User: A lone arginine stands among the many acidic side chains of this site on a HEAT repeat-containing protein from Halobacteria. What suits such a surface?

The target is: MSSRTPTEYVEKATDSSASEADRKEAIHALKTANECDELAAIVRNHDIEAQFRKEALEAMGTSQCDGTLQLLVDEEVLDSDMQSRAVEILDSMQQ

My starting minibinder, 91 residues long, is: NMQDLLNVLNEFAGEDNPFFKRQRRRFKKKYGGKDLKKVHSKHLNPREFKLLLQSFRGQMKFTAKMLRKGDKKKAGRAMQHASRLLDRLIA

Predicted structure:
Amino acid sequence: MSSRTPTEYVEKATDSSASEADRKEAIHALKTANECDELAAIVRNHDIEAQFRKEALEAMGTSQCDGTLQLLVDEEVLDSDMQSRAVEILDSMQQ
Amino acid sequence: NMQDLLNVLNEFAGEDNPFFKRQRRRFKKKYGGKDLKKVHSKHLNPREFKLLLQSFRGQMKFTAKMLRKGDKKKAGRAMQHASRLLDRLIA
């Protein structure tokens, strides 16, 4: 019997040969597993396509990841589009 | 591999703040005396290790930058995050 682990989801999410659907599914699995460090690492990695970096950023919109998201916002290393969205997500969690 | 992690830690060998020496000591305590090219993470596959290592390097750089600017609050938060990442990398 085989099962996927959080490590396998990172492998799939960053696999440029995998389908778009498979990569997004892997990112959603990281969200479900509360793997905030992995999600943030995807968001900040410029070698990863923007659509997947954005998917990972949206996935960080959980109470588990608010501290990690705050650090990402503080670093100011994201492009203006993603920086603005990160701030919006962080603000929405402080309601 | 653990040689890559040591290389990153050594990038900060010139930083005065004791935080950076402390991270190198944590690594040495677990992997000192070992053939680092043959030692790999028990729990992180190569892609996840590389991804988290890059994040660790980024947080170490941000820590150093914030310390130079005197922003102790942001430096402190980055130190905590970098320390947690190192825990995972050396686990």

Advisor: We can compare each design with the best design so far. Every structure, and every verdict on whether binding rises, falls or holds, is computed rather than measured.

User: Explain what Q59D does to binding.

Advisor: It is predicted to enhance binding. On binder helix 3, Gln59 hydrogen-bonds to target Glu75, whereas Asp59 puts a negative charge beside it, which alone would not explain a gain. Nearby adjustments may compensate: the backbone of binder Ser55 now bonds to target Arg44, and binder Phe62 settles against target Leu71. Q59D is carried forward.

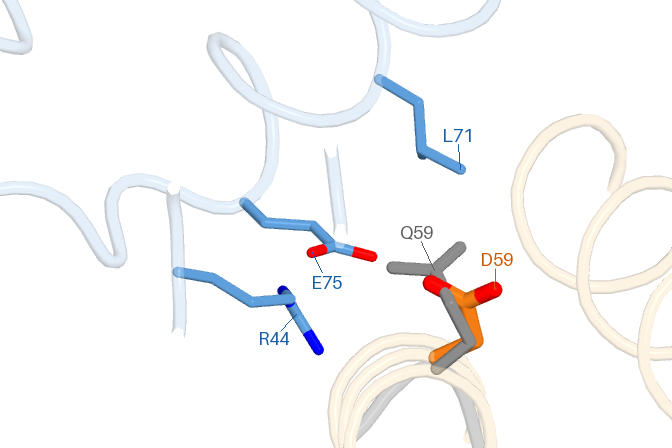
Q59D, with the old side chain gray, the new one orange, and target Arg44, Leu71 and Glu75 blue. These views use one predicted model apiece and draw its polar contacts as dashes; a bond that most other predictions lack is treated as absent in the text.

User: What is the net effect of adding R47A?

Advisor: Essentially none is predicted. Binder Arg47 hydrogen-bonds to the backbone of target Thr14, while alanine only grazes target Glu11 and Thr14. That bond seems to be worth little here. The mutation is not kept.

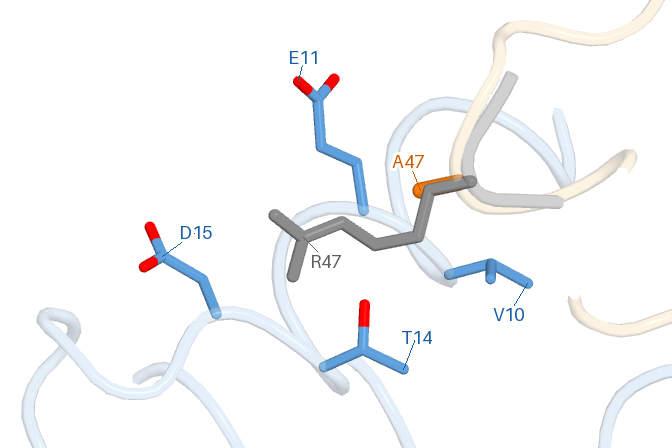
R47A beside target Val10, Glu11, Thr14 and Asp15.

User: Does E48H/G58M strengthen the binder's hold?

Advisor: Yes, predicted binding strengthens. Binder Glu48 lies against target Thr7, Val10 and Glu38, acid beside acid. His48 keeps that packing and a hydrogen bond to Thr7, and replaces the likely repulsion with a hydrogen bond to Glu38. Further along helix 3, Gly58 hardly reaches the target, whereas Met58 rests on target Arg44. Either mutation could account for the gain, and both join Q59D in the best design so far.

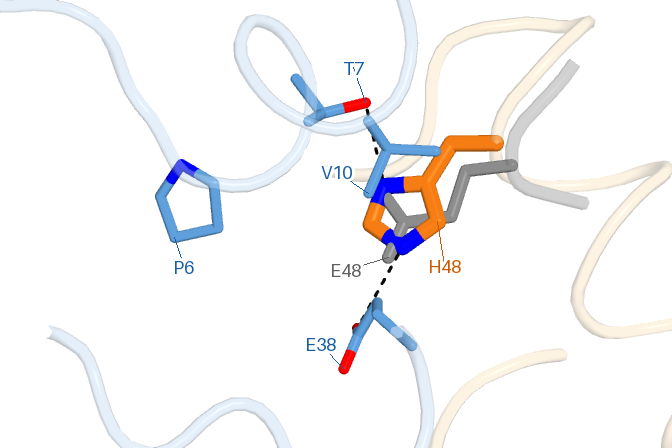
E48H beside target Pro6, Thr7, Val10 and Glu38.

User: Is H48F/L51W worth synthesizing if I want tighter binding?

Advisor: No, it is predicted to bind far worse. Binder Phe48 still touches target Val10 and Glu38 but cannot make histidine's hydrogen bonds. Binder Leu51 sits against target Ala41, Ile42 and Asn45, while the bulkier tryptophan meets target Thr14, Asn45 and Ile48. The binder's own Asn45, in a loop, also loses its bonds to target Thr7. Lost polar contacts and excess bulk may both contribute.

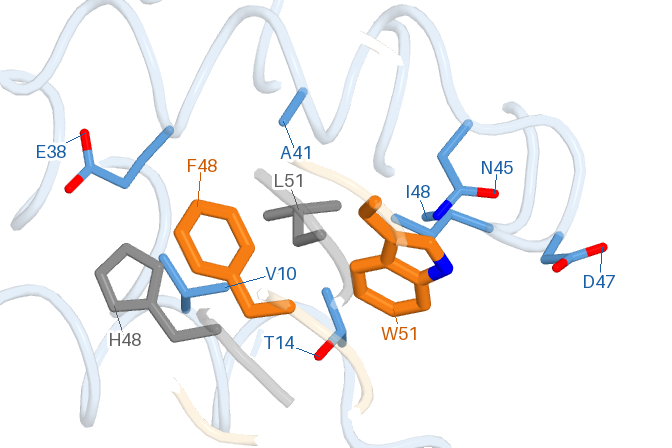
H48F/L51W beside target Val10, Thr14, Glu38, Ala41, Asn45, Asp47 and Ile48.

User: In what direction, if any, would H48R move binding?

Advisor: Downward, by prediction. Like histidine, binder Arg48 hydrogen-bonds to target Thr7, and it forms salt bridges with target Glu35 and Glu38. However, binder Asn45 loses its hydrogen bonds to Thr7. The longer side chain may unsettle that loop at a cost the charge pairs cannot repay.

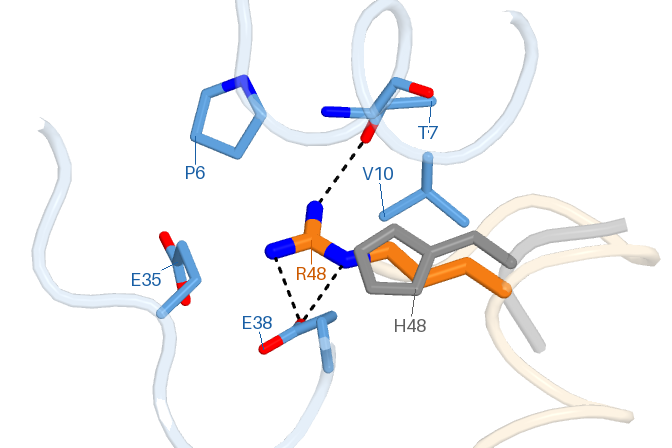
H48R beside target Pro6, Thr7, Val10, Glu35 and Glu38.

User: Is it correct that R47W outperforms the best design so far?

Advisor: No, it is predicted to underperform. In the current model, binder Arg47 bonds to the backbone of target Glu11 and lies along Glu11, Thr14 and Asp15. Tryptophan retains only packing against Glu11, and its large ring probably suits this polar patch poorly.

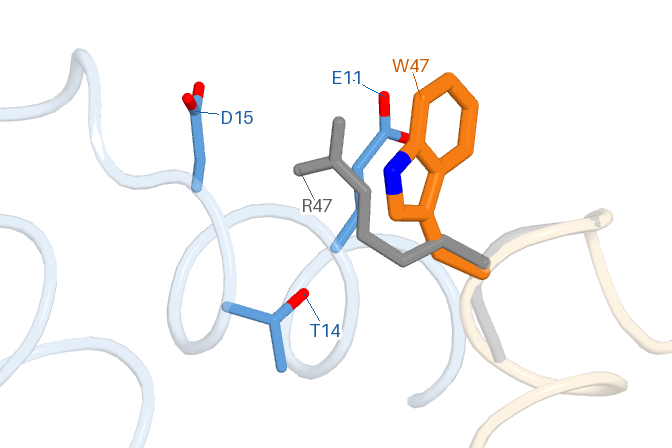
R47W beside target Glu11, Thr14 and Asp15.

User: Explain what N45D/F62R does to binding.

Advisor: It impairs modelled binding. Binder Asn45 hydrogen-bonds to target Thr7 and Glu11; aspartate gives up those bonds and brings a negative charge near Glu11. Binder Phe62 covers target Leu71, Asp74 and Glu75; arginine bonds to the backbone of Asp74 but leaves Leu71. This design cannot separate the two effects.

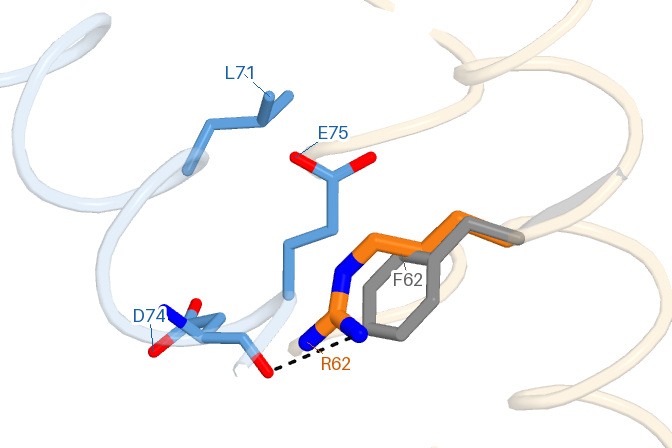
F62R beside target Leu71, Asp74 and Glu75.

User: What is the net effect of L52M/R88F?

Advisor: No net effect is expected. Binder Leu52 touches target Glu38, and methionine reaches target Asp37 as well. On binder helix 4, Phe88 trades arginine's salt bridge with Glu38 for packing against Asp37. The changes may be minor or may cancel, and neither is kept.

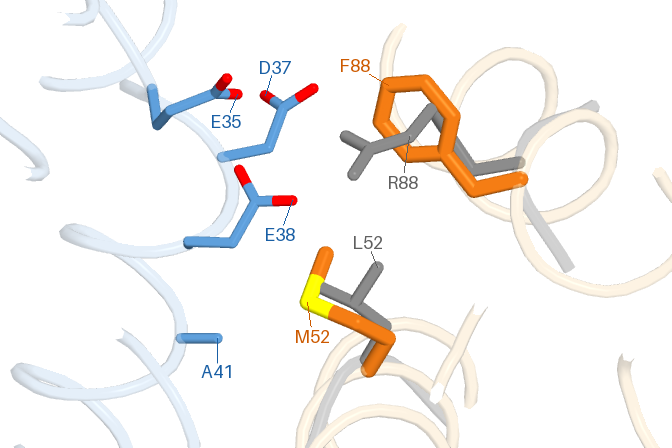
L52M/R88F beside target Glu35, Asp37, Glu38 and Ala41.

User: Does L52E/R88K tighten the hold?

Advisor: No, predicted binding stays roughly where it was. Binder Glu52 replaces leucine's packing with a like charge near target Glu38, while binder Lys88 keeps the salt bridge to Glu38 and adds target Asp37. Elsewhere, binder Asn45 loses hydrogen bonds and binder Arg47 gains a salt bridge to target Glu11. Gains plausibly offset losses, and the pair is set aside.

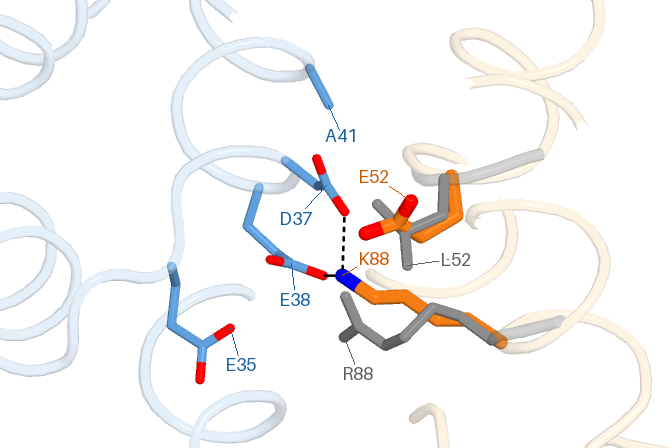
L52E/R88K beside target Glu35, Asp37, Glu38 and Ala41.

User: Is S55D worth making for tighter binding?

Advisor: No, it is expected to bind worse. Binder Ser55 rests on target Ala41 and hydrogen-bonds to target Arg44. Aspartate keeps the packing and forms a salt bridge with Arg44, but hydrogen bonds from binder Gln54 to target Asn45 and from binder Arg84 to target Thr68 disappear. Accommodating the carboxylate may shift the surrounding interface.

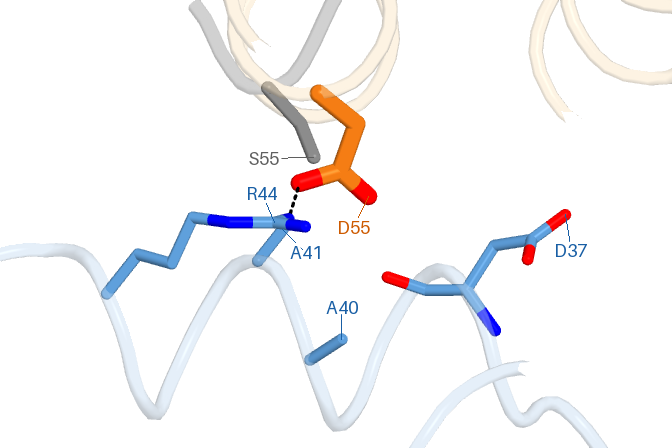
S55D beside target Asp37, Ala40, Ala41 and Arg44.

User: Which way, if any, would D59R move binding?

Advisor: Sharply downward, in the prediction. In the best design so far, binder Asp59 forms a salt bridge with target Arg44 despite lying near target Glu75. Arginine reverses this, pairing with Glu75 and touching target Leu71 while bringing positive charge next to Arg44. Binder Met58 also comes off Arg44, and binder Ser55 off target Ala41. Complementing Arg44 appears to matter more than complementing Glu75.

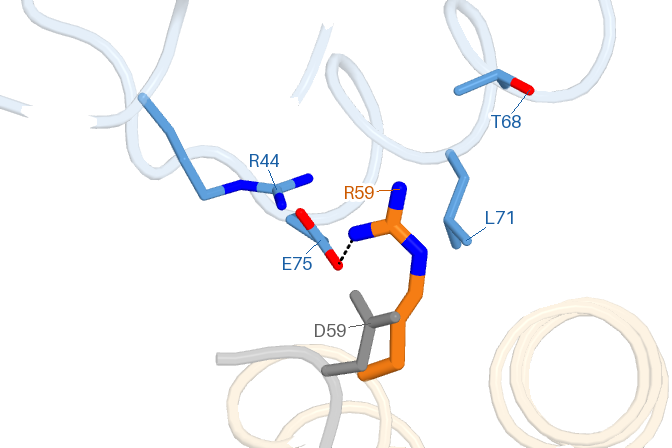
D59R beside target Arg44, Thr68, Leu71 and Glu75.

User: Is it fair to say N45S/S55D outperforms the best design so far?

Advisor: No, it is computed to underperform. Binder Ser45 keeps a hydrogen bond to target Glu11 but lacks asparagine's bonds to target Thr7. Binder Asp55 again pairs with target Arg44, and binder Asp59 loses its own bridge there, suggesting competition. Since S55D is unfavorable alone, the effect of N45S remains uncertain.

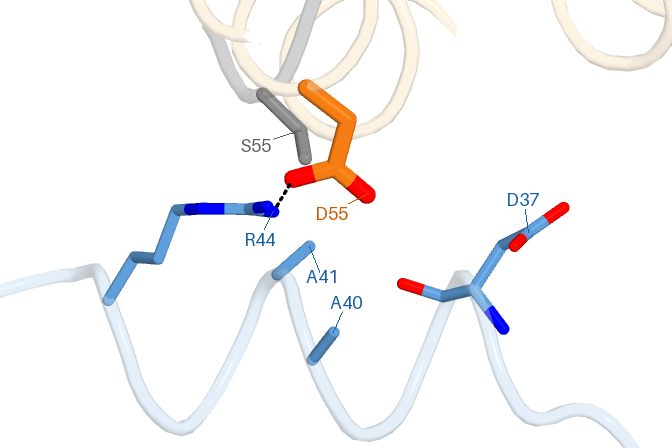
S55D with target Asp37, Ala40, Ala41 and Arg44.

User: Explain what F62R does by itself.

Advisor: It impairs predicted binding. Binder Arg62 bonds to the backbone of target Asp74 and touches target Glu75, but phenylalanine's contact with target Leu71 is gone. Despite the nearby acids, this spot seems to favor a hydrophobic ring. F62R could therefore explain the N45D/F62R result without any cost from N45D.

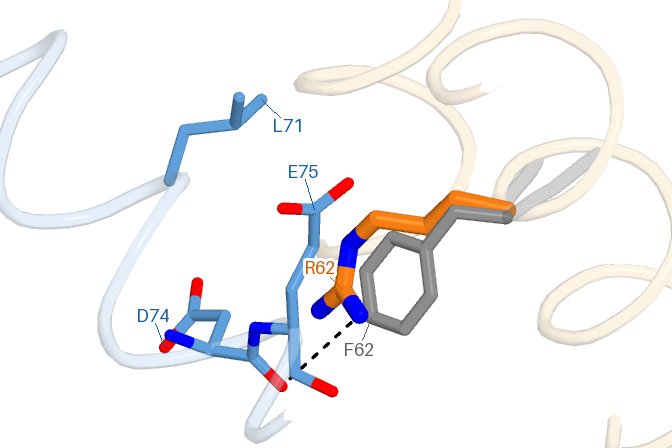
F62R with target Leu71, Asp74 and Glu75.

User: What is the net effect of M58V?

Advisor: A net loss in computed binding. Binder Met58 lies against target Arg44, whereas the short, branched valine only brushes target Arg44, Glu75 and Val77. Reach appears to count here, which suggests Met58 contributes to the E48H/G58M gain.

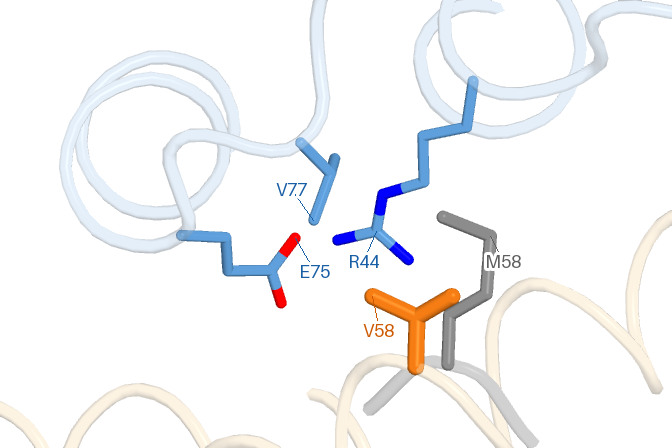
M58V beside target Arg44, Glu75 and Val77.

User: Does L51M strengthen the hold on the target?

Advisor: No, modelled binding gets weaker. Binder Met51 keeps leucine's contacts with target Ala41 and Ile42, adds target Val10 and Glu38, and leaves target Asn45, which also loses its bond to binder Gln54. The contacts give no clear explanation, though leucine's shape may simply fit better.

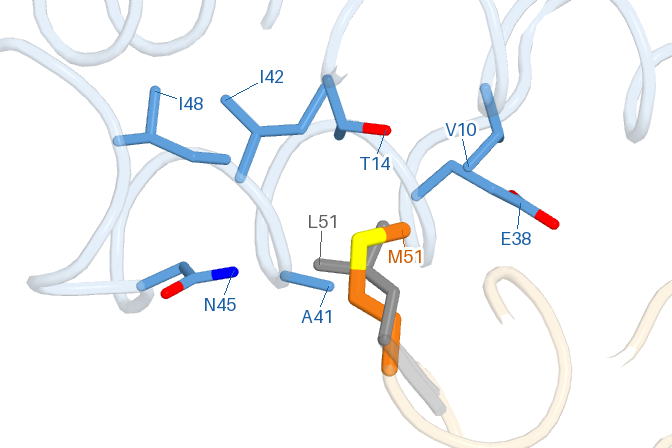
L51M beside target Val10, Thr14, Glu38, Ala41, Ile42, Asn45 and Ile48.

User: Would L85M be worth synthesizing for tighter binding?

Advisor: Probably not; predicted binding looks unchanged. At this position on binder helix 4, leucine and methionine both lean on target Asp37, so the swap seems to offer nothing new. Leu85 stays.

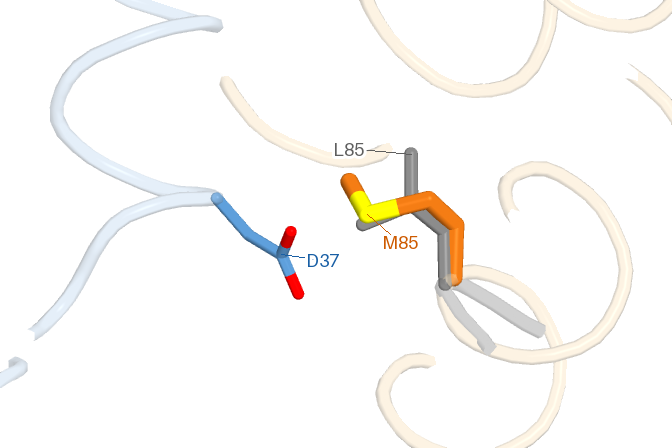
L85M beside target Asp37.

User: In what direction, if any, would R47A move binding now that E48H/G58M is present?

Advisor: Upward, by prediction, so it is kept. Binder Ala47 still touches target Glu11 but gives up arginine's bond to that residue's backbone and its contacts with target Thr14 and Asp15. Meanwhile binder Asn45 gains packing against target Thr7 and Glu11, so the small side chain may let the loop settle. The same mutation is neutral without E48H/G58M, suggesting that its value depends on the surrounding sequence.

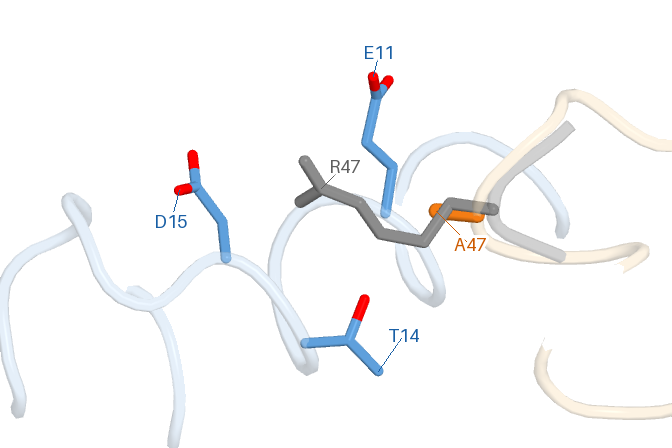
R47A beside target Glu11, Thr14 and Asp15.

User: Which design is best overall?

Advisor: R47A/E48H/G58M/Q59D is predicted to bind far better than the start, and its interface is modelled with confidence.

Its sequence is: NMQDLLNVLNEFAGEDNPFFKRQRRRFKKKYGGKDLKKVHSKHLNPAHFKLLLQSFRMDMKFTAKMLRKGDKKKAGRAMQHASRLLDRLIA

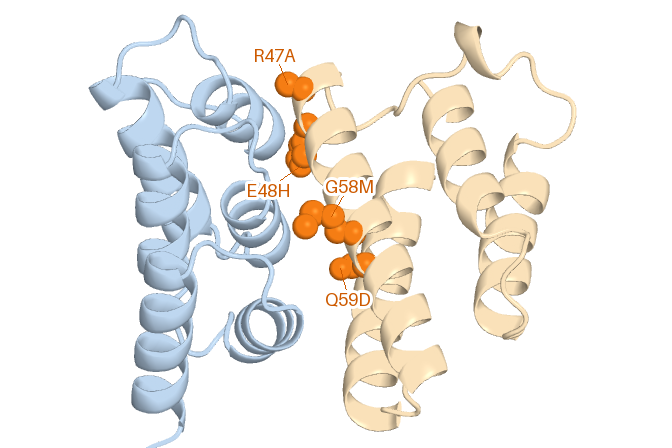
The whole final complex, with the target pale blue, the binder pale orange and the side chains of R47A/E48H/G58M/Q59D as orange spheres.

User: What does this target want from a binder?

Advisor: The predictions favor a helix 3 that surrounds target Arg44 with a small hydrogen-bonding Ser55, a long hydrophobic Met58 and an acidic Asp59. On either side, they favor binder Leu51 against target Ala41 and Ile42, and the ring of binder Phe62 over target Leu71.

Near target Thr7 and Glu38, they prefer binder His48, which hydrogen-bonds to both, alongside a small Ala47 and a loop whose Asn45 keeps its bonds to Thr7. On binder helix 4, Arg77, Arg84 and Arg88 pair with target Asp74, Asp37 and Glu38, respectively, although the designs changing binder positions 52, 85 and 88 suggest some latitude there.

The predictions disfavor arginine at binder positions 48, 62 and especially 59, however acidic the site looks overall. They also discourage tryptophan at 47, methionine at 51, aspartate at 55, valine at 58 and the aromatic pair H48F/L51W. A new salt bridge appears to be a poor trade when it disturbs the neighboring hydrogen bonds and packing.